# Fitting a nanobody around Phe62 of a DUF2693 domain

Phe62 gave this site its character: a large aromatic ring on a strand of the target, with apolar Ile45, Val91 and Ala92 among its neighbors. Charge framed the rest of the site, with the target's Lys52, Arg59, Arg96 and Lys105 supplying positive groups and Glu93 a negative one. The target is a DUF2693 domain-containing protein, and the sequence shown may be only one domain of it.

Target: MKRTDLSIIMRTAWQMCRATGVTFAECLHKAWQVFKLKIKMRAGIVQFFYLKSSTGELRQAFGTLKDDLCPETKGDDRKPNKHLVTYYDTVAEGWRSFRMFNFVKVI

The binder was a nanobody, a single antibody domain that makes contact mostly through three loops, CDR1 to CDR3. Residues are numbered straight along the chain, not by an antibody scheme.

Starting nanobody: QVKLEESGGGLVQAGGSLRLSCAASERTFSTYASAWFRQAPGAEREFVAVIAARTGRIYYADSVKGRFTISRDNAKVTVYLQMNNLKREDTAVYFCAVIRVRIYGDDAVNTFYWGQGTQVTVSS

Structure prediction before any mutation:
Amino acid sequence: MKRTDLSIIMRTAWQMCRATGVTFAECLHKAWQVFKLKIKMRAGIVQFFYLKSSTGELRQAFGTLKDDLCPETKGDDRKPNKHLVTYYDTVAEGWRSFRMFNFVKVI
Amino acid sequence: QVKLEESGGGLVQAGGSLRLSCAASERTFSTYASAWFRQAPGAEREFVAVIAARTGRIYYADSVKGRFTISRDNAKVTVYLQMNNLKREDTAVYFCAVIRVRIYGDDAVNTFYWGQGTQVTVSS
Repeated sequence: MKRTDLSIIMRTAWQMCRATGVTFAECLHKAWQVFKLKIKMRAGIVQFFYLKSSTGELRQAFGTLKDDLCPETKGDDRKPNKHLVTYYDTVAEGWRSFRMFNFVKVI
Repeated sequence: QVKLEESGGGLVQAGGSLRLSCAASERTFSTYASAWFRQAPGAEREFVAVIAARTGRIYYADSVKGRFTISRDNAKVTVYLQMNNLKREDTAVYFCAVIRVRIYGDDAVNTFYWGQGTQVTVSS
């Protein structure tokens, strides 16, 4: 693990901790899981679960961030949101996002 | 109601090949994604391959990419999975699925219709 990767994970965990009130240890664990998820999605398609923030409903995703698997993105119309994970869902055929702290697990 | 019937499973030596077929009771390919999943004992049902509903674009799980090929024949209303260079880790019950994706504003709801499953066993 690179030093820059560890810095990103620690910052992410701290942001989750402040946003949720959950202990830093639990937030660190989830930050690491989300970090690994993003790496896997840059390499291919990942089957994973998260909770939808509007309903609390468990969602199954088939997501990717690999350039050749994603449609060409539009210009810079939206600001980045540090609390969201954005991915392309190959089954839904569309871009979707979820709150990082709502991540559950990878299959 | 969509009914799916899988066939083509069986016992095969490592390095061998099998072709799975999945016949659908009604035309679903123009409005539904077509997919293969698999489930090993004690594991969750995992994604293998999909033909996307709207674009027809094909996606594979990393573990099968380059070895498996998904295809469909709209006239026969049949989805295929060609499995080459089979490994012991490919041993599982293979399930055909068609998936209706419904869009509600910014959300999507996936409805899965599953086949009964067909056993694939790869011996060493």

In the starting model, the binder's Phe37, Phe47 and Phe112 packed against the target's Phe62. Binder Glu44 formed a salt bridge with the target's Lys105, and binder Asp107 did the same with Lys52 and Arg59. CDR2 ran along Glu93 and reached a helix at Asp68 and Leu69.

Structures and outcomes alike were computed, and no experiment has checked them. Each variant below is compared with the parent, meaning the best design up to that point.

## CDR3 beside Arg59 and Arg96

The first variant carried A108P, a replacement in CDR3. It scored far below the parent, so alanine stayed. Ala108 had only grazed the target's Arg59, Ala92 and Arg96. With Pro108 the model could not place the binder reliably, so no new contacts can be read. Proline restricts the backbone, and the loop may not have tolerated that in this sequence.

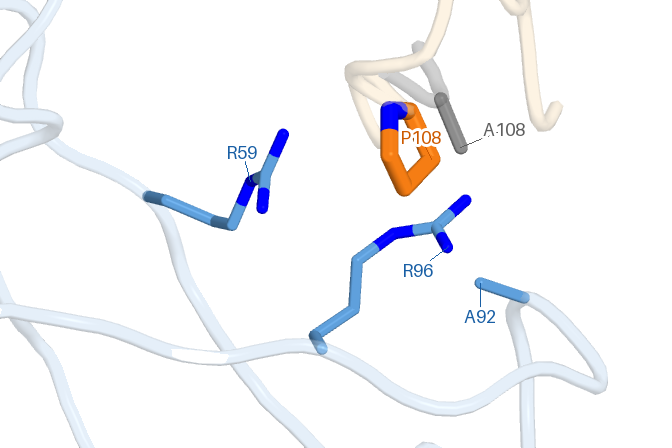
Close-up of A108P, with the old side chain in gray, the new one in orange and the target's Arg59, Ala92 and Arg96 in blue. In every panel, a dashed line is a polar contact in that particular model; a bond that most other predictions lack is treated as absent in the text.

## CDR2 over the helix at Asp68 and Leu69

R57F came next, in CDR2, and again the variant scored far below the parent, which was kept. The side chain of Arg57 had hydrogen-bonded to the target's backbone at Asp68 and Leu69 while packing against Leu69. Phenylalanine could still offer bulk, but not those hydrogen bonds, which probably explains why the model lost a dependable pose.

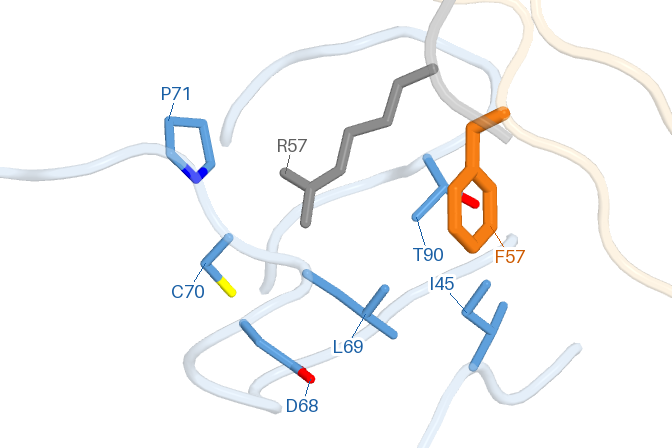
Close-up of R57F, with the target's Ile45, Asp68, Leu69, Cys70, Pro71 and Thr90.

## The CDR3 tip and its neighbors

The following variant combined T31R/I103Y/A108P, one replacement in CDR1 and two in CDR3. The modelled interface improved greatly, and this became the new parent. Thr31 and Ile103 had made no steady contact with the target, and Arg31 still made none. The side chain of Tyr103, however, hydrogen-bonded to the backbone of the target's Ala92. Pro108 formed a backbone hydrogen bond to Arg59 and packed against Ala92 and Arg96. Nearby, binder Asp106 gained a backbone hydrogen bond to Arg96, while Arg54 lost its side-chain bond to the backbone of Glu93. Proline at 108 had failed alone, so its partners seem to have mattered, but the gain cannot be divided among the three.

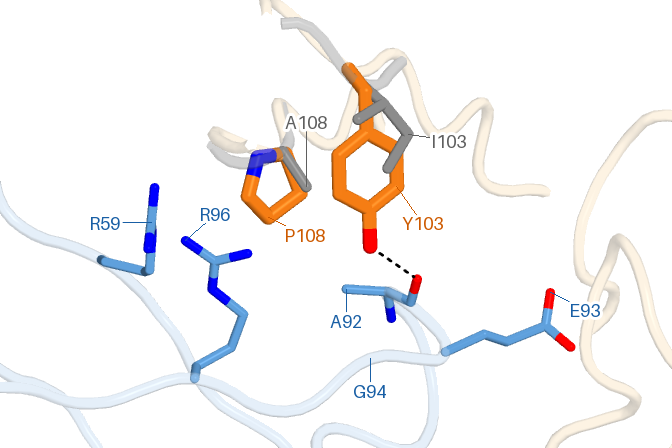
Close-up of A108P and I103Y, with the target's Arg59, Ala92, Glu93, Gly94 and Arg96.

R102P, one position before the new tyrosine, scored far below the parent and was dropped. Arg102 had made no steady contact with the target, so no lost contact accounts for the fall. The pose itself became unreliable. A stiffer backbone at this point in the loop is a plausible cause.

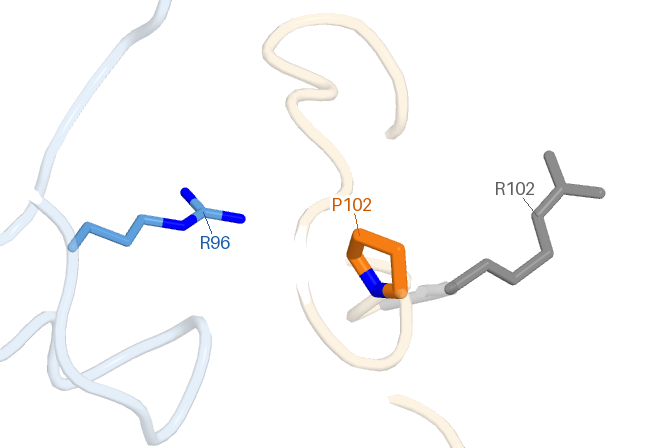
Close-up of R102P, with the target's Arg96.

With D106N/P108L/F112L, three CDR3 replacements at once, the modelled interface deteriorated severely, and the parent stood. Asp106 had held Arg96 through its backbone, Pro108 had touched Arg59, Ala92 and Arg96, and Phe112 had packed against the target's Phe62. No trustworthy arrangement replaced these. Leucine at 112 gave up an aromatic partner for Phe62, which may have contributed, but the three effects cannot be separated.

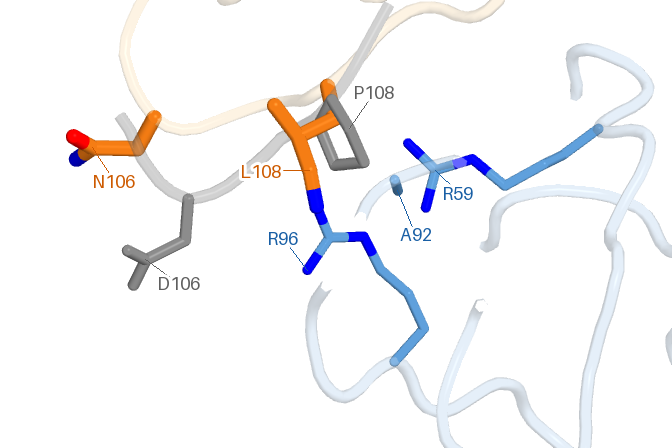
Close-up of P108L and D106N, with the target's Arg59, Ala92 and Arg96.

D107E changed one acid for another, a single carbon longer. The variant scored below the parent, by a clear but not extreme margin, and aspartate was retained. Glu107 kept the salt bridges to the target's Lys52 and Arg59, so the listed contacts do not explain the drop. The extra length may simply have fitted less well.

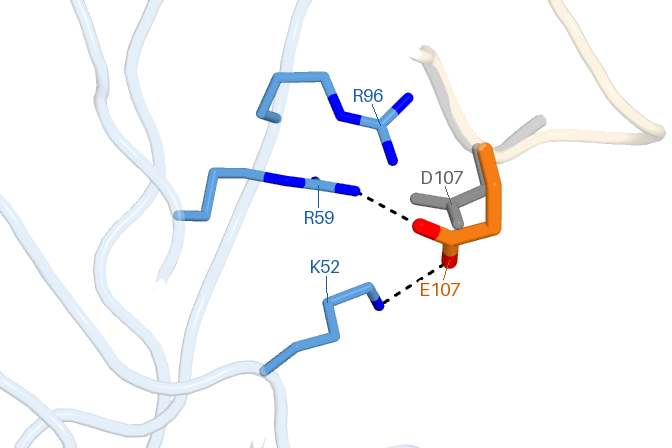
Close-up of D107E, with the target's Lys52, Arg59 and Arg96.

V101I/D106F/F112G altered three CDR3 positions together, and the result scored far below the parent, which remained in place. Val101 had packed against the target's Val91 and Ala92, and Phe112 against Phe62. Glycine has no side chain to cover an aromatic ring, a likely part of the problem. Still, the pose was unreliable and the replacements were never tested apart.

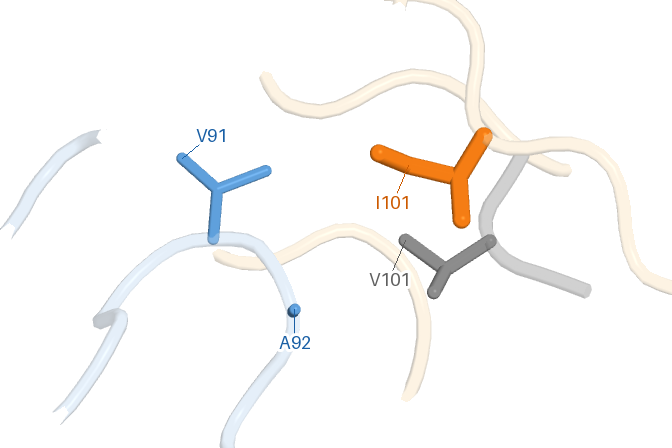
Close-up of V101I, with the target's Val91 and Ala92.

## CDR2 along Glu93 and Thr90

A53V/Y59R/V101H paired two CDR2 replacements with one in CDR3. Its score fell far short of the parent's, and none of the three was kept. Tyr59 had packed against the target's Ile45, Leu69 and Thr90, Val101 against Val91 and Ala92, and Ala53 had made a backbone hydrogen bond to Glu93. Arginine at 59 and histidine at 101 put more polar groups where the surroundings were largely apolar. That may be why no firm pose emerged, though the blame cannot be assigned.

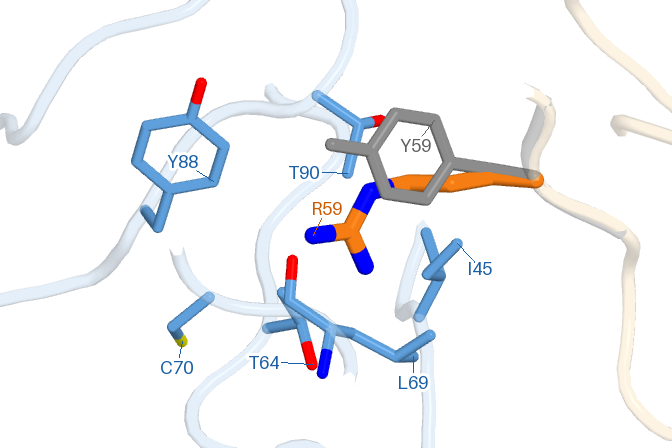
Close-up of Y59R, laid onto the earlier design's pose, with the target's Ile45, Thr64, Leu69, Cys70, Tyr88 and Thr90.

R54L, also in CDR2, scored below the parent, a plain loss rather than a collapse, so arginine stayed. In the parent, residue 54 held the target's Glu93 through its backbone. Leu54 kept that hydrogen bond and even packed against Glu93. An apolar side chain beside an acid is a poor match in charge, however, which may account for the lower score.

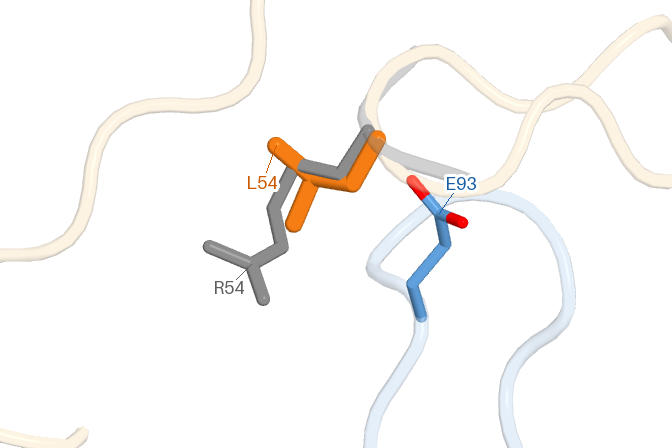
Close-up of R54L, with the target's Glu93.

## Tyr103 at the Ala92 backbone

Y103R returned to CDR3 and scored far below the parent, leaving tyrosine in place. The side chain of Arg103 still hydrogen-bonded to the backbone of the target's Ala92, so that bond alone was not enough. Binder Ala53 lost its backbone hydrogen bond to Glu93. Arginine lacks tyrosine's aromatic ring and adds positive charge near the target's Arg96, either of which could have hurt.

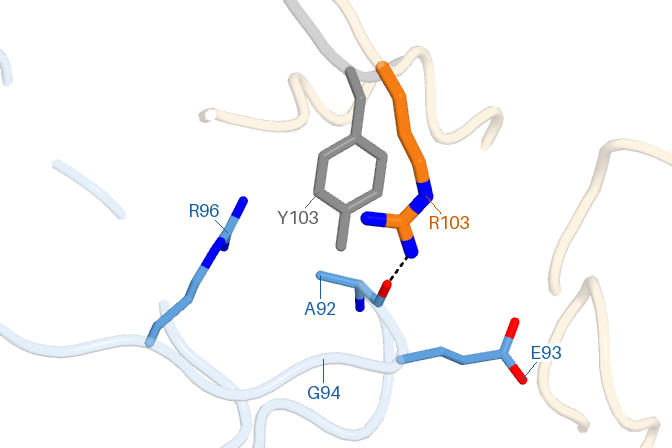
Close-up of Y103R, with the target's Ala92, Glu93, Gly94 and Arg96.

Y103L tested an apolar side chain at the same position, and the modelled interface again deteriorated severely. The parent was unchanged. Leucine has neither the aromatic ring nor a side-chain group able to hydrogen-bond to Ala92's backbone, and the pose was no longer dependable. Together with Y103R, this suggests that tyrosine's combination of ring and polar group was what suited the spot.

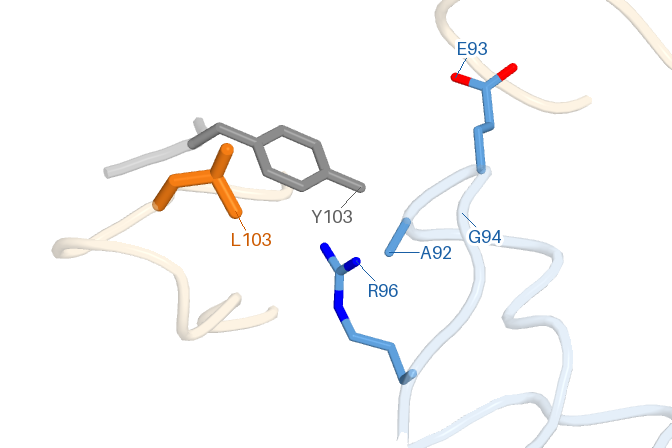
Close-up of Y103L, with the target's Ala92, Glu93, Gly94 and Arg96.

## CDR3 between Phe62 and Arg59

N110M, later in CDR3, scored above the parent and was carried forward. Asn110 had only brushed the target's Val91. Met110 packed against Phe62, Val91 and Ala92, and binder Asp107 now also packed against Lys52 beside its salt bridges. A long, flexible, apolar side chain probably suited this greasy patch better than a polar amide did.

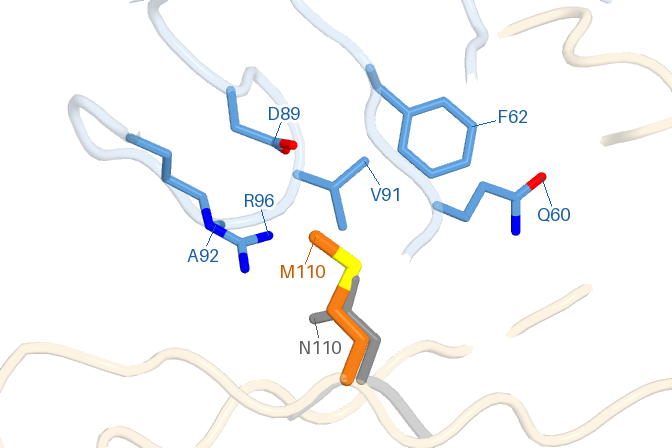
Close-up of N110M, with the target's Gln60, Phe62, Asp89, Val91, Ala92 and Arg96.

P108F left the score about level with the parent's, so proline was kept. Phe108 preserved the backbone hydrogen bond to the target's Arg59 and the packing against Ala92 and Arg96, and added packing against Arg59. Binder Arg54 gained packing against Glu93, while Asp107 lost its packing against Lys52. These gains and losses may roughly have cancelled.

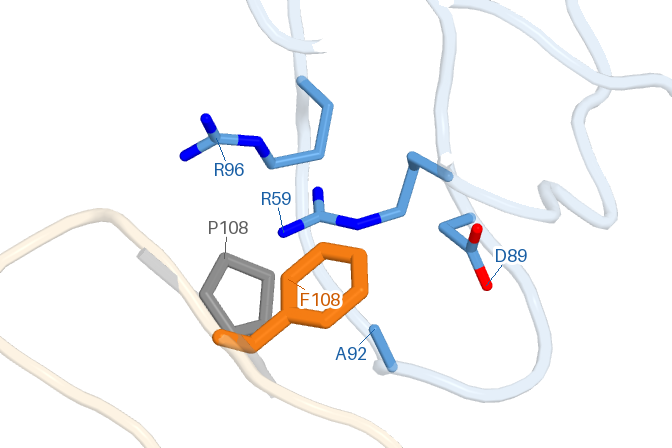
Close-up of P108F, with the target's Arg59, Asp89, Ala92 and Arg96.

I99S/D107Q/P108L replaced three CDR3 residues and scored far below the parent, which stayed. Ile99 had packed against the target's Val91, and Asp107 had paired with Lys52 and Arg59. Glutamine carries no charge, so it could not have kept those salt bridges. That is a reasonable suspect, but serine and leucine arrived with it, and the pose was too uncertain to inspect.

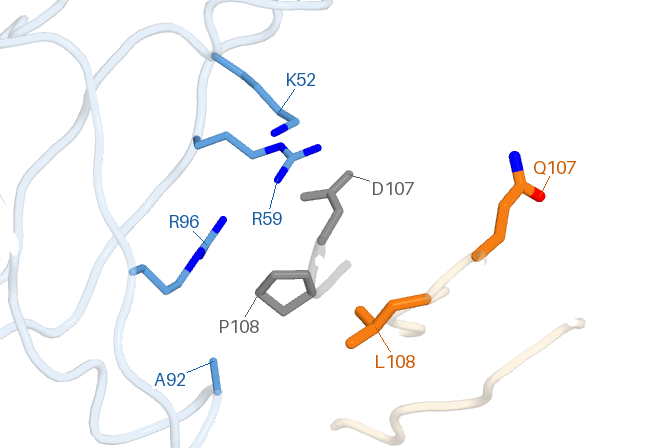
Close-up of D107Q and P108L, laid onto the earlier design's pose, with the target's Lys52, Arg59, Ala92 and Arg96.

## Apolar contacts shared by CDR2 and CDR3

Y59Q/V101F/M110K touched both loops. The modelled interface deteriorated severely, and all three replacements were discarded. Tyr59, Val101 and Met110 had between them packed against the target's Ile45, Phe62, Leu69, Thr90, Val91 and Ala92. Lysine placed a charge where methionine had met apolar residues, a probable cost. No single change can be held responsible for the unreliable pose.

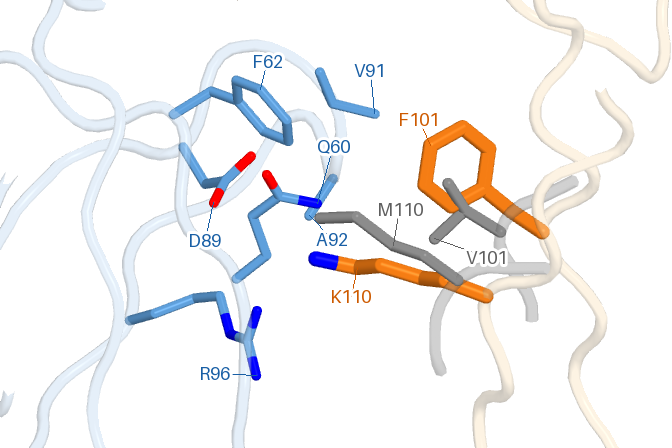
Close-up of M110K and V101F, laid onto the earlier design's pose, with the target's Gln60, Phe62, Asp89, Val91, Ala92 and Arg96.

R57Y/D107E/F112L likewise spanned CDR2 and CDR3, and it too scored far below the parent, which was retained. The side chain of Arg57 had bonded to the backbone of the target's Asp68, Asp107 had paired with Lys52 and Arg59, and Phe112 had covered Phe62. D107E alone had cost less, so the other two replacements, or the combination, probably added to the damage.

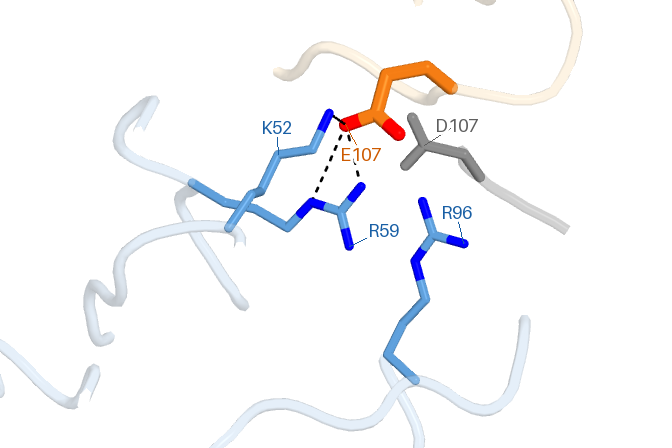
Close-up of D107E, with the target's Lys52, Arg59 and Arg96.

M110Y, a single CDR3 replacement, scored far below the parent, and methionine remained. On contacts alone this was surprising: Tyr110 still packed against the target's Phe62, Val91 and Ala92, and its side chain gained a hydrogen bond to Asp89. The contacts do not explain the fall. A bulkier, more rigid side chain may have strained the fit.

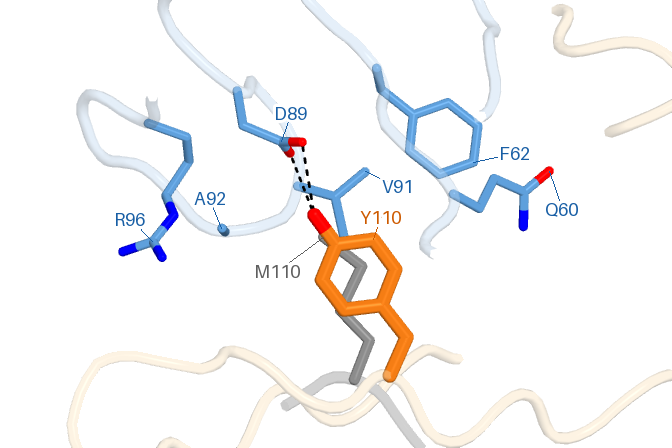
Close-up of M110Y, with the target's Gln60, Phe62, Asp89, Val91, Ala92 and Arg96.

## CDR1 and CDR2 at the edges of the strand

A33S added just a hydroxyl group in CDR1, yet the variant scored far below the parent and was not kept. Residue 33 touched the target's Val91 only lightly before and after. Elsewhere, Arg54 gained a side-chain hydrogen bond to Glu93's backbone and packing against Glu93. Against that, Val101 lost Val91, Asp107 its packing against Lys52, and Pro108 its backbone bond to Arg59. A polar group beside Val91 may have been unwelcome.

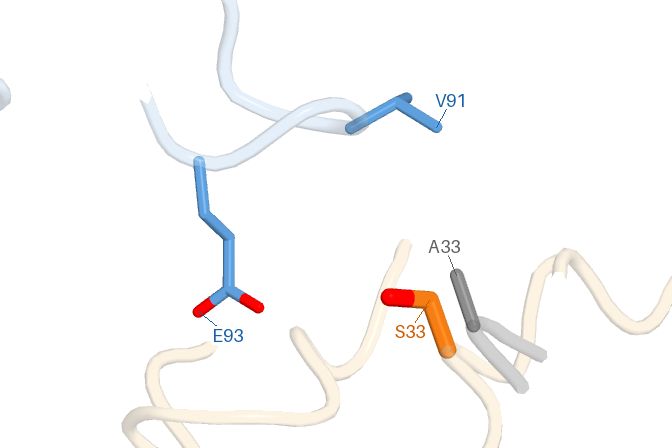
Close-up of A33S, with the target's Val91 and Glu93.

R54K/Y59D/V101T brought together two CDR2 replacements and one in CDR3. It scored far below the parent, which was left unchanged. Lysine kept the positive charge at 54, but aspartate removed the aromatic ring that had packed against the target's Ile45, Leu69 and Thr90. Losing that ring to a charged group is a likely contributor. With no reliable pose, the shares stay unknown.

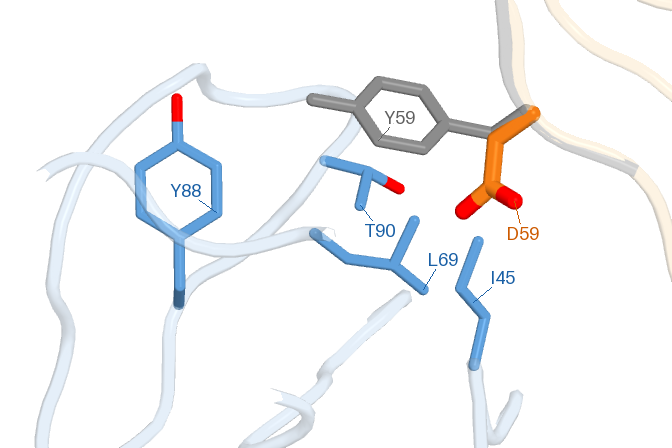
Close-up of Y59D, laid onto the earlier design's pose, with the target's Ile45, Leu69, Tyr88 and Thr90.

The best design overall was therefore the parent carrying T31R/I103Y/A108P and N110M. It scored far above the starting nanobody.

Final nanobody: QVKLEESGGGLVQAGGSLRLSCAASERTFSRYASAWFRQAPGAEREFVAVIAARTGRIYYADSVKGRFTISRDNAKVTVYLQMNNLKREDTAVYFCAVIRVRYYGDDPVMTFYWGQGTQVTVSS

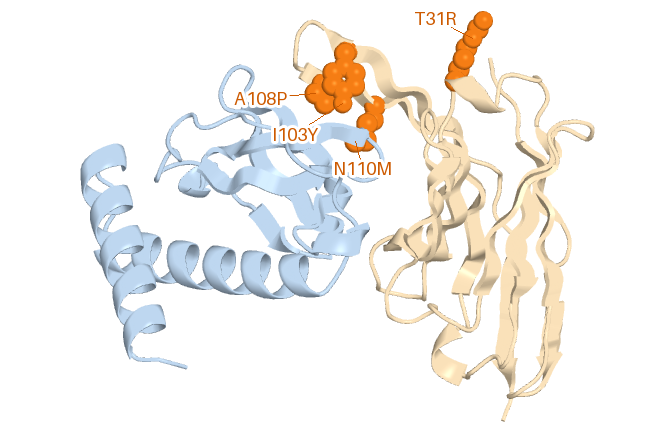
The whole final complex, with the target in pale blue, the binder in pale orange and the side chains that differ from the start as orange spheres.

## What this target wants from a binder

The predictions favor an apolar, partly aromatic surface over the target's Phe62, Val91 and Ala92. Methionine at 110 was the clearest single gain, and tyrosine there did much worse. Phe112 and Val101 look worth keeping, though their replacements were tried only in groups. Phe37 and Phe47 also packed on Phe62 but were never varied.

Position 103 favors tyrosine: arginine and leucine each fell far behind. Position 107 favors aspartate, a short acid facing Lys52 and Arg59; glutamate cost something even with its salt bridges intact. Arginine suits 57, where its side chain reaches the helix backbone, and also 54, beside Glu93. Tyr59 should probably stay aromatic, since charged or polar substitutes appeared only in failed combinations.

Position 108 depends on context. Proline failed alone in the starting sequence but worked alongside Tyr103 and Arg31, and phenylalanine later did about as well. The predictions advise against proline at 102, a hydroxyl at 33, and any assumption that keeping a contact keeps the score.